Interviewer: How does a nanobody grip a site where a helix lies beside a sheet, with acidic side chains scattered among greasy ones? That is the problem posed by this nucleotide-binding universal stress protein of the UspA family, from Paenibacillus.

The target sequence is MIYSKIVVAYDGSEISEKALDSAIKLAKLNHFSNLEIIHVIHIPKYVVGEAVYIPPVEINTDYSDHIVAQIQQSLLNLTNTHIEIRQGSPAQTILDYAEEVSADLIVIGSRGLNAISEFILGSVSHNVVQHAKIPVLVVK

The starting nanobody is QLQLVESGGGLVQAGGSMRLSCAASGSISMFYMGWHRQAPGKQRELVAAIYTGGTKYDDSVKGRFTISRDNTKNTVYLQMNSLKVEDTAVYYCARFYGRRTSLGYWGQGTQVTVSS

In silico complex, binder last:
């Protein structure tokens, strides 16, 4: 099966680096494949009574610049790639982005930055696997 | 913190030309850069954007405006030709991390006023 639009979720963790490497290998199998790399800056929502508050979040450009640079090192000489940074709930934002770009595969690490249990997916990867309407490759 | 400083705005007669500049305090080479404008009583709208893969223009400015950048000076330009009264607005420079402007830095804006 040849994938034409691959979305890989990246958070800078060792497991997300492995997920990125796997997505790159898959994209190289077909020169016409597009690789989309998404990083989500988590913005929590607060509920006070019936009101929903989204706190103002100042963008840390040093952090975002660092993330872009890390990803670009892995993309050397690879064409048809795009790096996207967004704010929001990580799992929902990954799912929404995959639909927005008409992805036919999501690649994600089994856990994020904190690996509490080796038998349980992290909360983001679990949510993505549960709600995705396209194939999901979970990388350990 | 990244700072974006716009310059080059002011008063110009219809049919005239003006060049806006946006100096960034950090690198722009790996990022999307853009110009947005907000006319009185209207929402802020994209005018032009530039990134490694090319440029994008709002239909109302195609053929009249040109976005460019000098990565060695960390500066983005908007060349505006054949100006119309409806181009009157505050023009904002932005650096953002993707196809949408949901995450990025904005300048404080520069006023462009086109008189008949």
């Amino acid at each position: 099966m040849i994938y034409s639009k691959i979305v890989v979720a990246y958070d800078g963790s060792e497991i997300s680096e492995k997920a990125l490497d796997s997505a790159i290998k898959l994209a190289k199998l077909n020169h016409f494949s597009n690789l989309e790399i998404i990083h989500v800056i988590h913005i929590p929502k607060y509920v006070v009574g019936e009101a929903v508050y989204i706190p103002p979040v100042e963008i840390n450009t040093d952090y975002s610049d660092h993330i872009v640079a890390q990803i670009q090192q892995s993309l050397l000489n690879l064409t048809n790639t795009h790096i996207e940074i967004r704010q929001g709930s990580p799992a929902q934002t990954i799912l929404d982005y995959a639909e927005e770009v008409s992805a036919d595969l999501i690649v994600i690490g089994s856990r994020g930055l904190n690996a509490i249990s080796e038998f349980i997916l992290g909360s983001v990867s679990h949510n993505v696997v549960q709600h995705a309407k396209i194939p999901v490759l979970v990388v350990k | 913190q990244l700072q974006l400083v716009e310059s080059g705005g002011g008063l110009v007669q219809a049919g005239g030309s003006m060049r806006l500049s946006c100096a960034a305090s950090g690198s722009i080479s790996m990022f999307y850069m853009g110009w947005h404008r907000q006319a009185p009583g209207k929402q802020r709208e994209l005018v032009a954007a530039i990134y490694t893969g090319g440029t994008k223009y709002d239909d109302s400015v195609k053929g009249r405006f040109t976005i460019s950048r000098d990565n060695t000076k960390n500066t983005v330009y908007l060349q505006m030709n054949s100006l119309k009264v409806e181009d009157t607005a505050v023009y904002y420079c932005a650096r953002f991390y993707g196809r949408r402007t949901s995450l990025g830095y904005w300048g404080q804006g520069t006023q462009v006023t086109v008189s008949s």

Designer: It has to cover hydrocarbon while finding partners for any charges it shields from water. Every structure and outcome we discuss is a computed prediction, not a laboratory measurement. Numbering runs sequentially along each chain rather than following an antibody scheme, and each round is compared with the incumbent, the best design so far.

Interviewer: We begin in the binder's CDR3 loop. Arg99 forms a salt bridge with target Glu36 and hydrogen bonds with target His82 and Tyr97, while its backbone bonds to target Glu84. Gly104 has no lasting contact. Does changing arginine 99 to valine and glycine 104 to leucine make the association less stable?

Designer: Yes, the predicted association is less stable, so neither edit is kept. No reliable pose emerges. Valine cannot reproduce arginine's polar contacts, but either edit could be responsible.

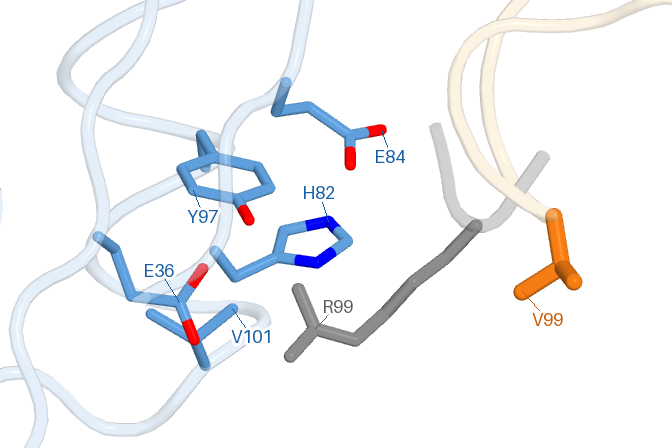
Arginine 99 to valine, overlaid on the earlier pose, with the old side chain gray, the new one orange and target residues including Glu36, His82 and Tyr97 blue. Each close-up shows one of several predicted models, with close polar atoms joined by dashes; some don't hold up in repeat predictions, and the text doesn't count them.

Interviewer: Binder Tyr32, in CDR1, rests against target His82 and hydrogen-bonds to it. If we change tyrosine 32 to leucine and arginine 99 to leucine, do we lose affinity?

Designer: Yes, predicted affinity falls, and the incumbent stays. The binder's placement is uncertain, perhaps because both residues lose their polar groups beside target His82.

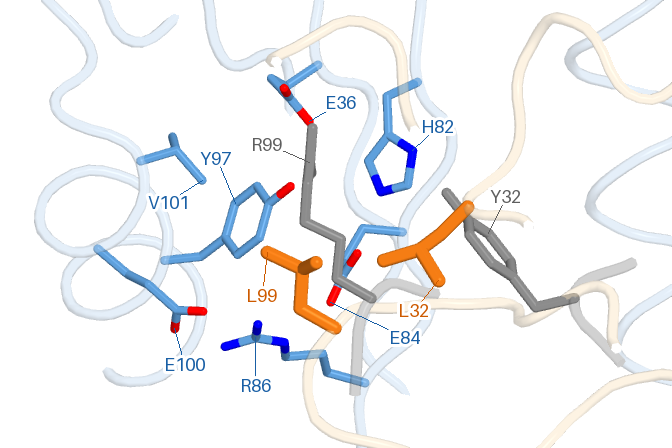
Tyrosine 32 to leucine and arginine 99 to leucine, near target Glu36 and His82.

Interviewer: With arginine 99 to tyrosine alone, replacing the partner of target Glu36, does the binder become less sticky?

Designer: Yes, less sticky in the prediction, so arginine remains. There is no dependable structure, but I infer that a ring and hydroxyl cannot replace a flexible positive charge.

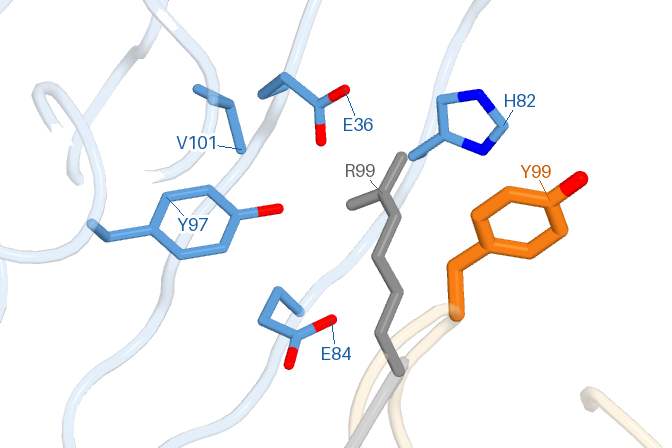
Arginine 99 to tyrosine, near target Glu36, His82 and Glu84.

Interviewer: Binder Arg95, in CDR3, pairs with Asp65 on the target's helix. Tell me whether arginine 95 to asparagine affects binding.

Designer: It seems to: modelled binding weakens, and the edit is dropped. The pose is unresolved, though asparagine, short and neutral, presumably gives up the salt bridge.

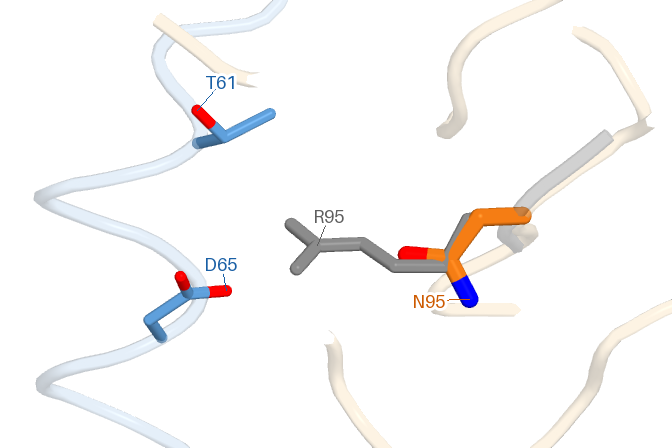
Arginine 95 to asparagine, overlaid on the earlier pose near target Thr61 and Asp65.

Interviewer: Binder Tyr97 lies against target Ser64, Val68 and Ile85, hydrogen-bonds to Asp65 and pairs backbones with Ile85. What's the outcome of tyrosine 97 to methionine, with glycine 104 to phenylalanine?

Designer: A reduction in predicted binding, with no trustworthy pose, so the incumbent stands. Losing a tyrosine that spans helix and strand may hurt, as may bulk at position 104.

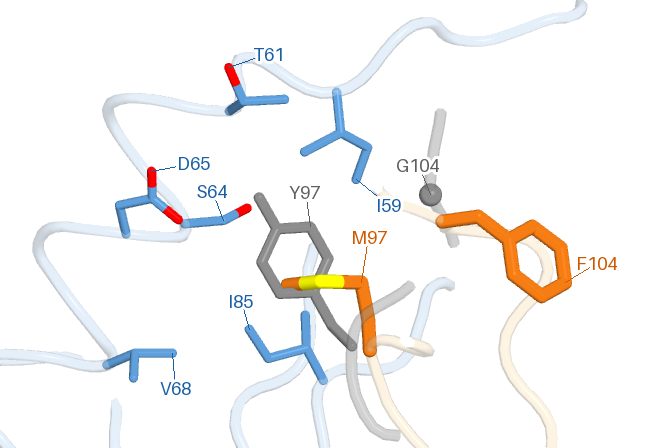
Tyrosine 97 to methionine and glycine 104 to phenylalanine, near target Ile59, Asp65 and Ile85.

Interviewer: Binder Leu103, also in CDR3, touches target Ile59, Ile85 and Gln87. With leucine 103 to tyrosine, would binding suffer?

Designer: No, it is predicted to improve, and this becomes the incumbent. Tyr103 keeps those neighbours, reaches target Ile41 and hydrogen-bonds to Ser64, while binder Tyr97 settles against target Asp65. A longer side chain with a polar tip probably suits this greasy patch and its polar rim.

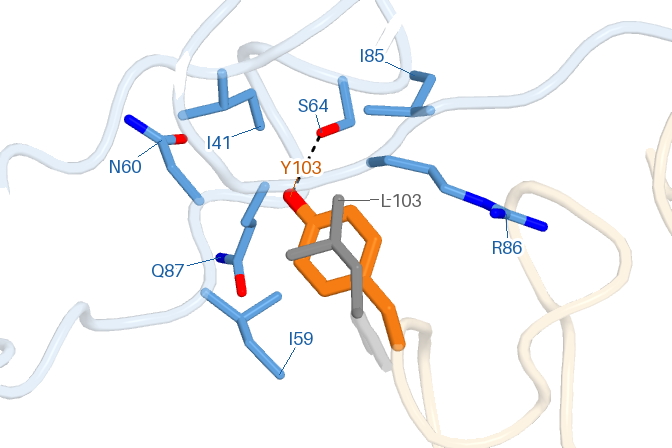
Leucine 103 to tyrosine, among target Ile41, Ile59, Ser64, Ile85 and Gln87.

Interviewer: Binder Tyr32 and Arg99 still touch target His82. Does tyrosine 32 to aspartate, with arginine 99 to leucine, destabilize the association?

Designer: Yes, the computed association is far less stable, and both are discarded. No clear pose results. Removing a positive charge and adding a negative one plausibly suits this acidic surface poorly.

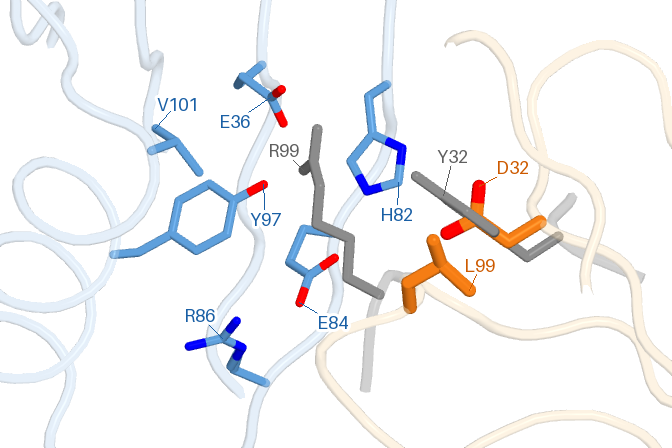
Tyrosine 32 to aspartate and arginine 99 to leucine, near target Glu36, His82 and Glu84.

Interviewer: Binder Arg99 keeps its original contacts in this incumbent. If we change arginine 99 to tyrosine here, do we lose affinity?

Designer: Yes, expected affinity falls sharply, again without a reliable structure, so arginine stays. The gain at position 103 apparently cannot cover for those contacts.

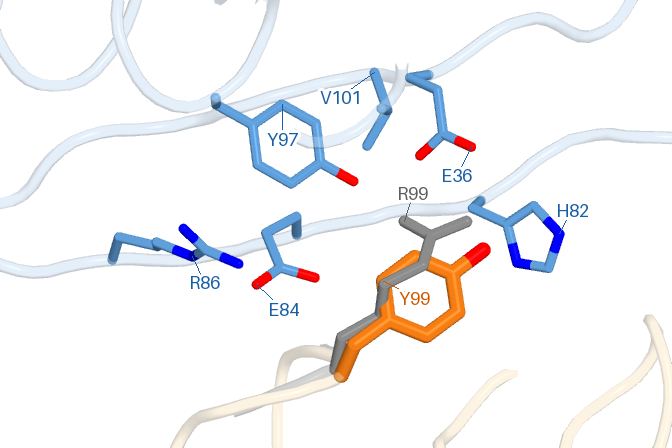
Arginine 99 to tyrosine, near target Glu36, His82 and Arg86.

Interviewer: Binder Arg95 pairs with target Asp65, and Gly104 just grazes target Ile59 and Thr61. With arginine 95 to lysine and glycine 104 to alanine, is the binder less sticky?

Designer: No, it is predicted to be stickier, and both edits carry forward. Lys95 keeps the salt bridge, and Ala104 only brushes target Ile59. Binder Leu2 now meets target Thr61, and binder Tyr97 trades target Val68 for Ile59, though it and binder Tyr105 lose hydrogen bonds to Thr61. Lysine may fit better, or alanine may steady the loop, but this round cannot separate them.

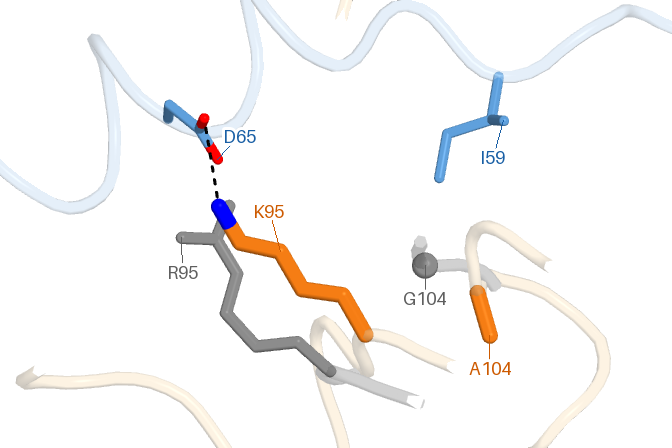
Arginine 95 to lysine and glycine 104 to alanine, near target Ile59 and Asp65.

Interviewer: Binder Tyr103 still covers the isoleucine patch and bonds to target Ser64. Tell me whether tyrosine 103 to leucine affects binding.

Designer: It seems to: predicted binding weakens, so tyrosine is retained. Leucine touches target Ile59, Ile85, Arg86 and Gln87 but misses Ile41 and the Ser64 bond, which likely explains the loss.

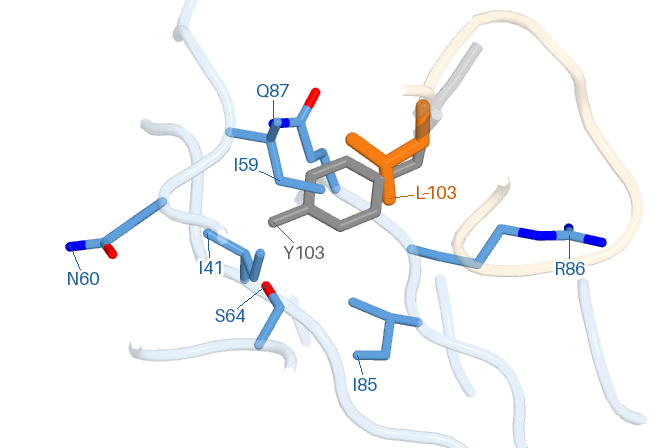
Tyrosine 103 to leucine, among target Ile41, Ile59, Ser64 and Ile85.

Interviewer: Binder Ala104 skims target Ile59, and Tyr105 leans on target Thr61. What's the outcome of alanine 104 to leucine with tyrosine 105 to valine?

Designer: A large reduction in computed binding, with no settled pose, and neither is kept. Bulk at 104 again accompanies a loss, but removing the neighbouring ring could matter as much.

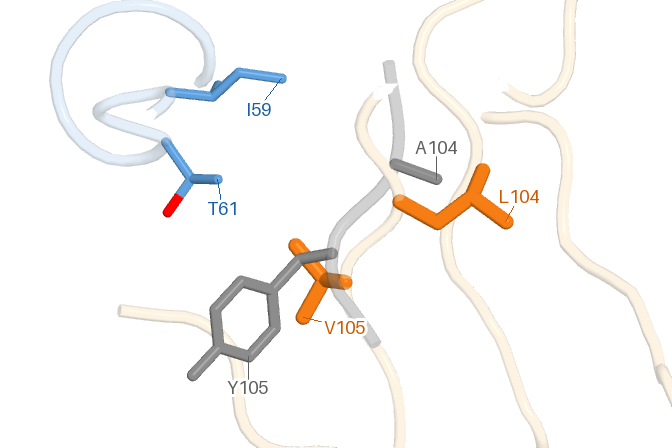
Alanine 104 to leucine and tyrosine 105 to valine, near target Ile59 and Thr61.

Interviewer: Binder Phe31, in CDR1, sits against target Asp65 and Val68. With phenylalanine 31 to tyrosine, would binding suffer?

Designer: No, modelled binding improves, giving a new incumbent. The ring stays on Val68, and the added hydroxyl bonds to Asp65, the likely source of the gain. Binder Gln3 and Ser29 gain hydrogen bonds to target Asp65 and Gln72 respectively, and binder Met30 reaches target Ile83. Meanwhile binder Leu2 leaves target Thr61, and binder Tyr97 leaves Ile59.

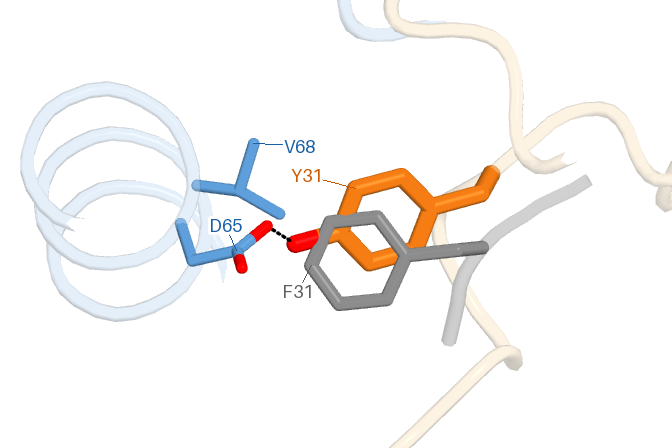
Phenylalanine 31 to tyrosine, beside target Asp65 and Val68.

Interviewer: Binder Arg100 forms a salt bridge with target Glu100 but presses against the similarly charged Arg86. Binder Tyr103 contacts target Ile59, Ser64, Ile85 and Gln87. Does arginine 100 to glutamine, with tyrosine 103 to glutamate, make the association less stable?

Designer: Yes, much less stable in the prediction, so the incumbent holds. Gln100 still touches target Arg86, but Glu103 hardly reaches target Ile59 and Gln87. A charge on that greasy patch is probably costly, although the edits are not separated.

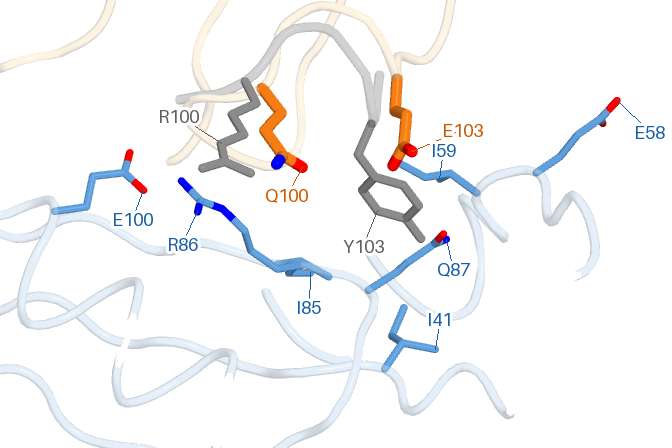
Arginine 100 to glutamine and tyrosine 103 to glutamate, near target Ile59, Arg86, Gln87 and Glu100.

Interviewer: Binder Tyr32 touches target His82, and binder Tyr97 spans target Thr61, Ser64, Asp65 and Ile85. If we change tyrosine 32 to phenylalanine and tyrosine 97 to arginine, do we lose affinity?

Designer: Yes, predicted affinity drops steeply, and both are rejected. I suspect the more drastic edit at 97, but there is no dependable pose or single edit to confirm that.

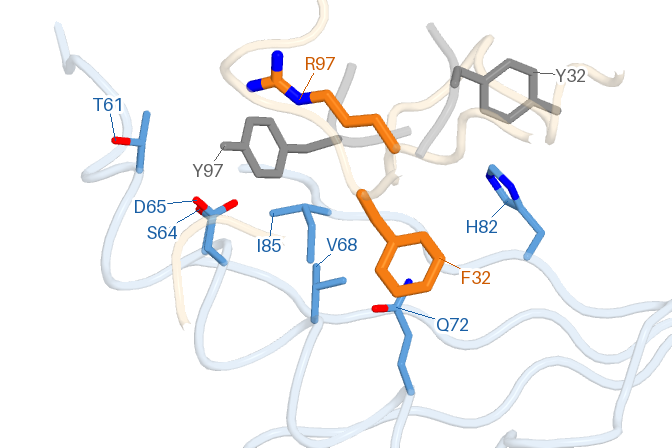
Tyrosine 32 to phenylalanine and tyrosine 97 to arginine, near target Asp65, His82 and Ile85.

Interviewer: Binder Arg99 still engages target Glu36, His82, Glu84 and Tyr97. With arginine 99 to glutamine, does the binder become less sticky?

Designer: Yes, it is expected to be far less sticky, and arginine stays. The placement is unclear, but the result suggests that hydrogen bonding without arginine's charge and reach is insufficient.

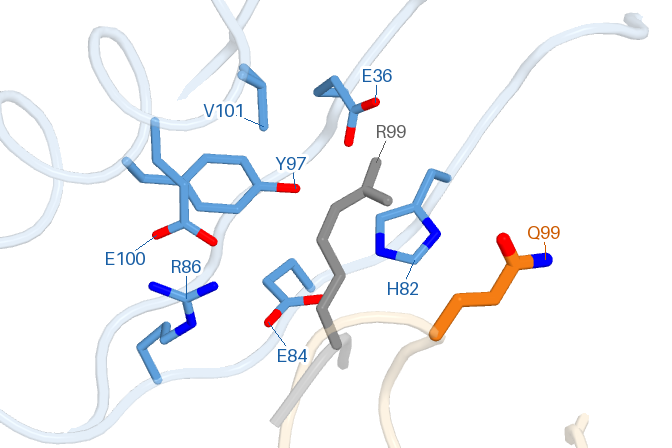
Arginine 99 to glutamine, near target Glu36, His82, Glu84 and Tyr97.

Interviewer: Binder Arg100 remains beside target Arg86 and Glu100, and Tyr103 on the isoleucines and Ser64. Tell me whether arginine 100 to proline, with tyrosine 103 to leucine, affects binding.

Designer: It seems to: predicted binding improves, and both are adopted. Pro100 makes no persistent contact, and Leu103 touches target Ile59 and Gln87. Binder Gln1 gains hydrogen bonds to target Ile59 and Thr61, while binder Gln3 lets go of target Asp65, and binder Ser29 and Met30 of target Gln72. Since leucine alone fares worse than tyrosine earlier, proline may compensate by stiffening the loop or removing repulsion from Arg86. It is never tested alone, however, and the contacts do not settle the matter.

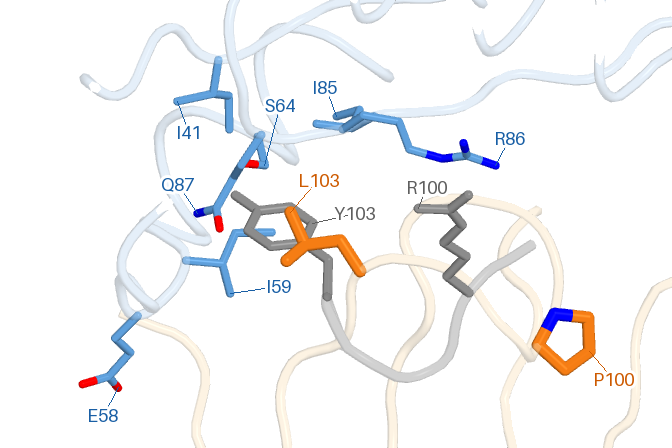
Arginine 100 to proline and tyrosine 103 to leucine, near target Ile59, Arg86 and Gln87.

Interviewer: Which design comes out best overall?

Designer: That one, with predicted binding far better than the start's. It differs by Tyr31, Lys95, Pro100 and Ala104, and its modelled interface is well defined.

Its sequence is QLQLVESGGGLVQAGGSMRLSCAASGSISMYYMGWHRQAPGKQRELVAAIYTGGTKYDDSVKGRFTISRDNTKNTVYLQMNSLKVEDTAVYYCAKFYGRPTSLAYWGQGTQVTVSS

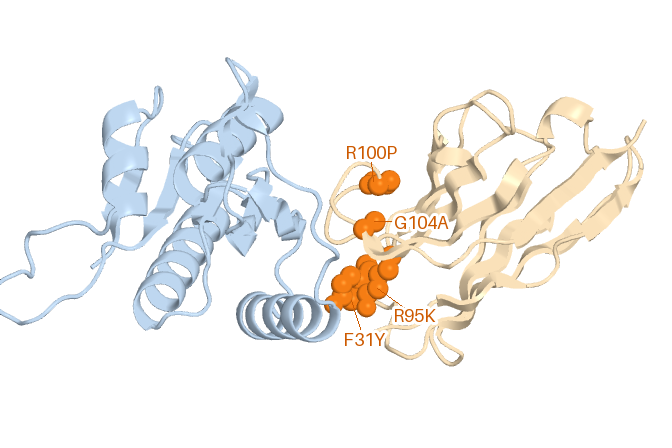
The whole final complex, with the target pale blue, the binder pale orange and side chains that differ from the start as orange spheres.

Interviewer: So what does this target want from a binder?

Designer: The predictions favor positive charges that reach its acids: arginine at binder position 99 for target Glu36, and lysine or arginine at 95 for target Asp65. They favor tyrosine at 31 and, on less direct evidence, at 97, each laying a ring on the helix and bonding to Asp65. Position 103 suits a hydrophobic side chain, with tyrosine preferred in direct comparisons and leucine doing well alongside Pro100. The binder's N-terminus and Tyr105 cover target Ile59 and Thr61.

The predictions disfavor neutral replacements for Arg99 and asparagine at 95. From paired edits only, they also caution against acids at 32 or 103, bulk at 104, and losing the rings at 97 or 105.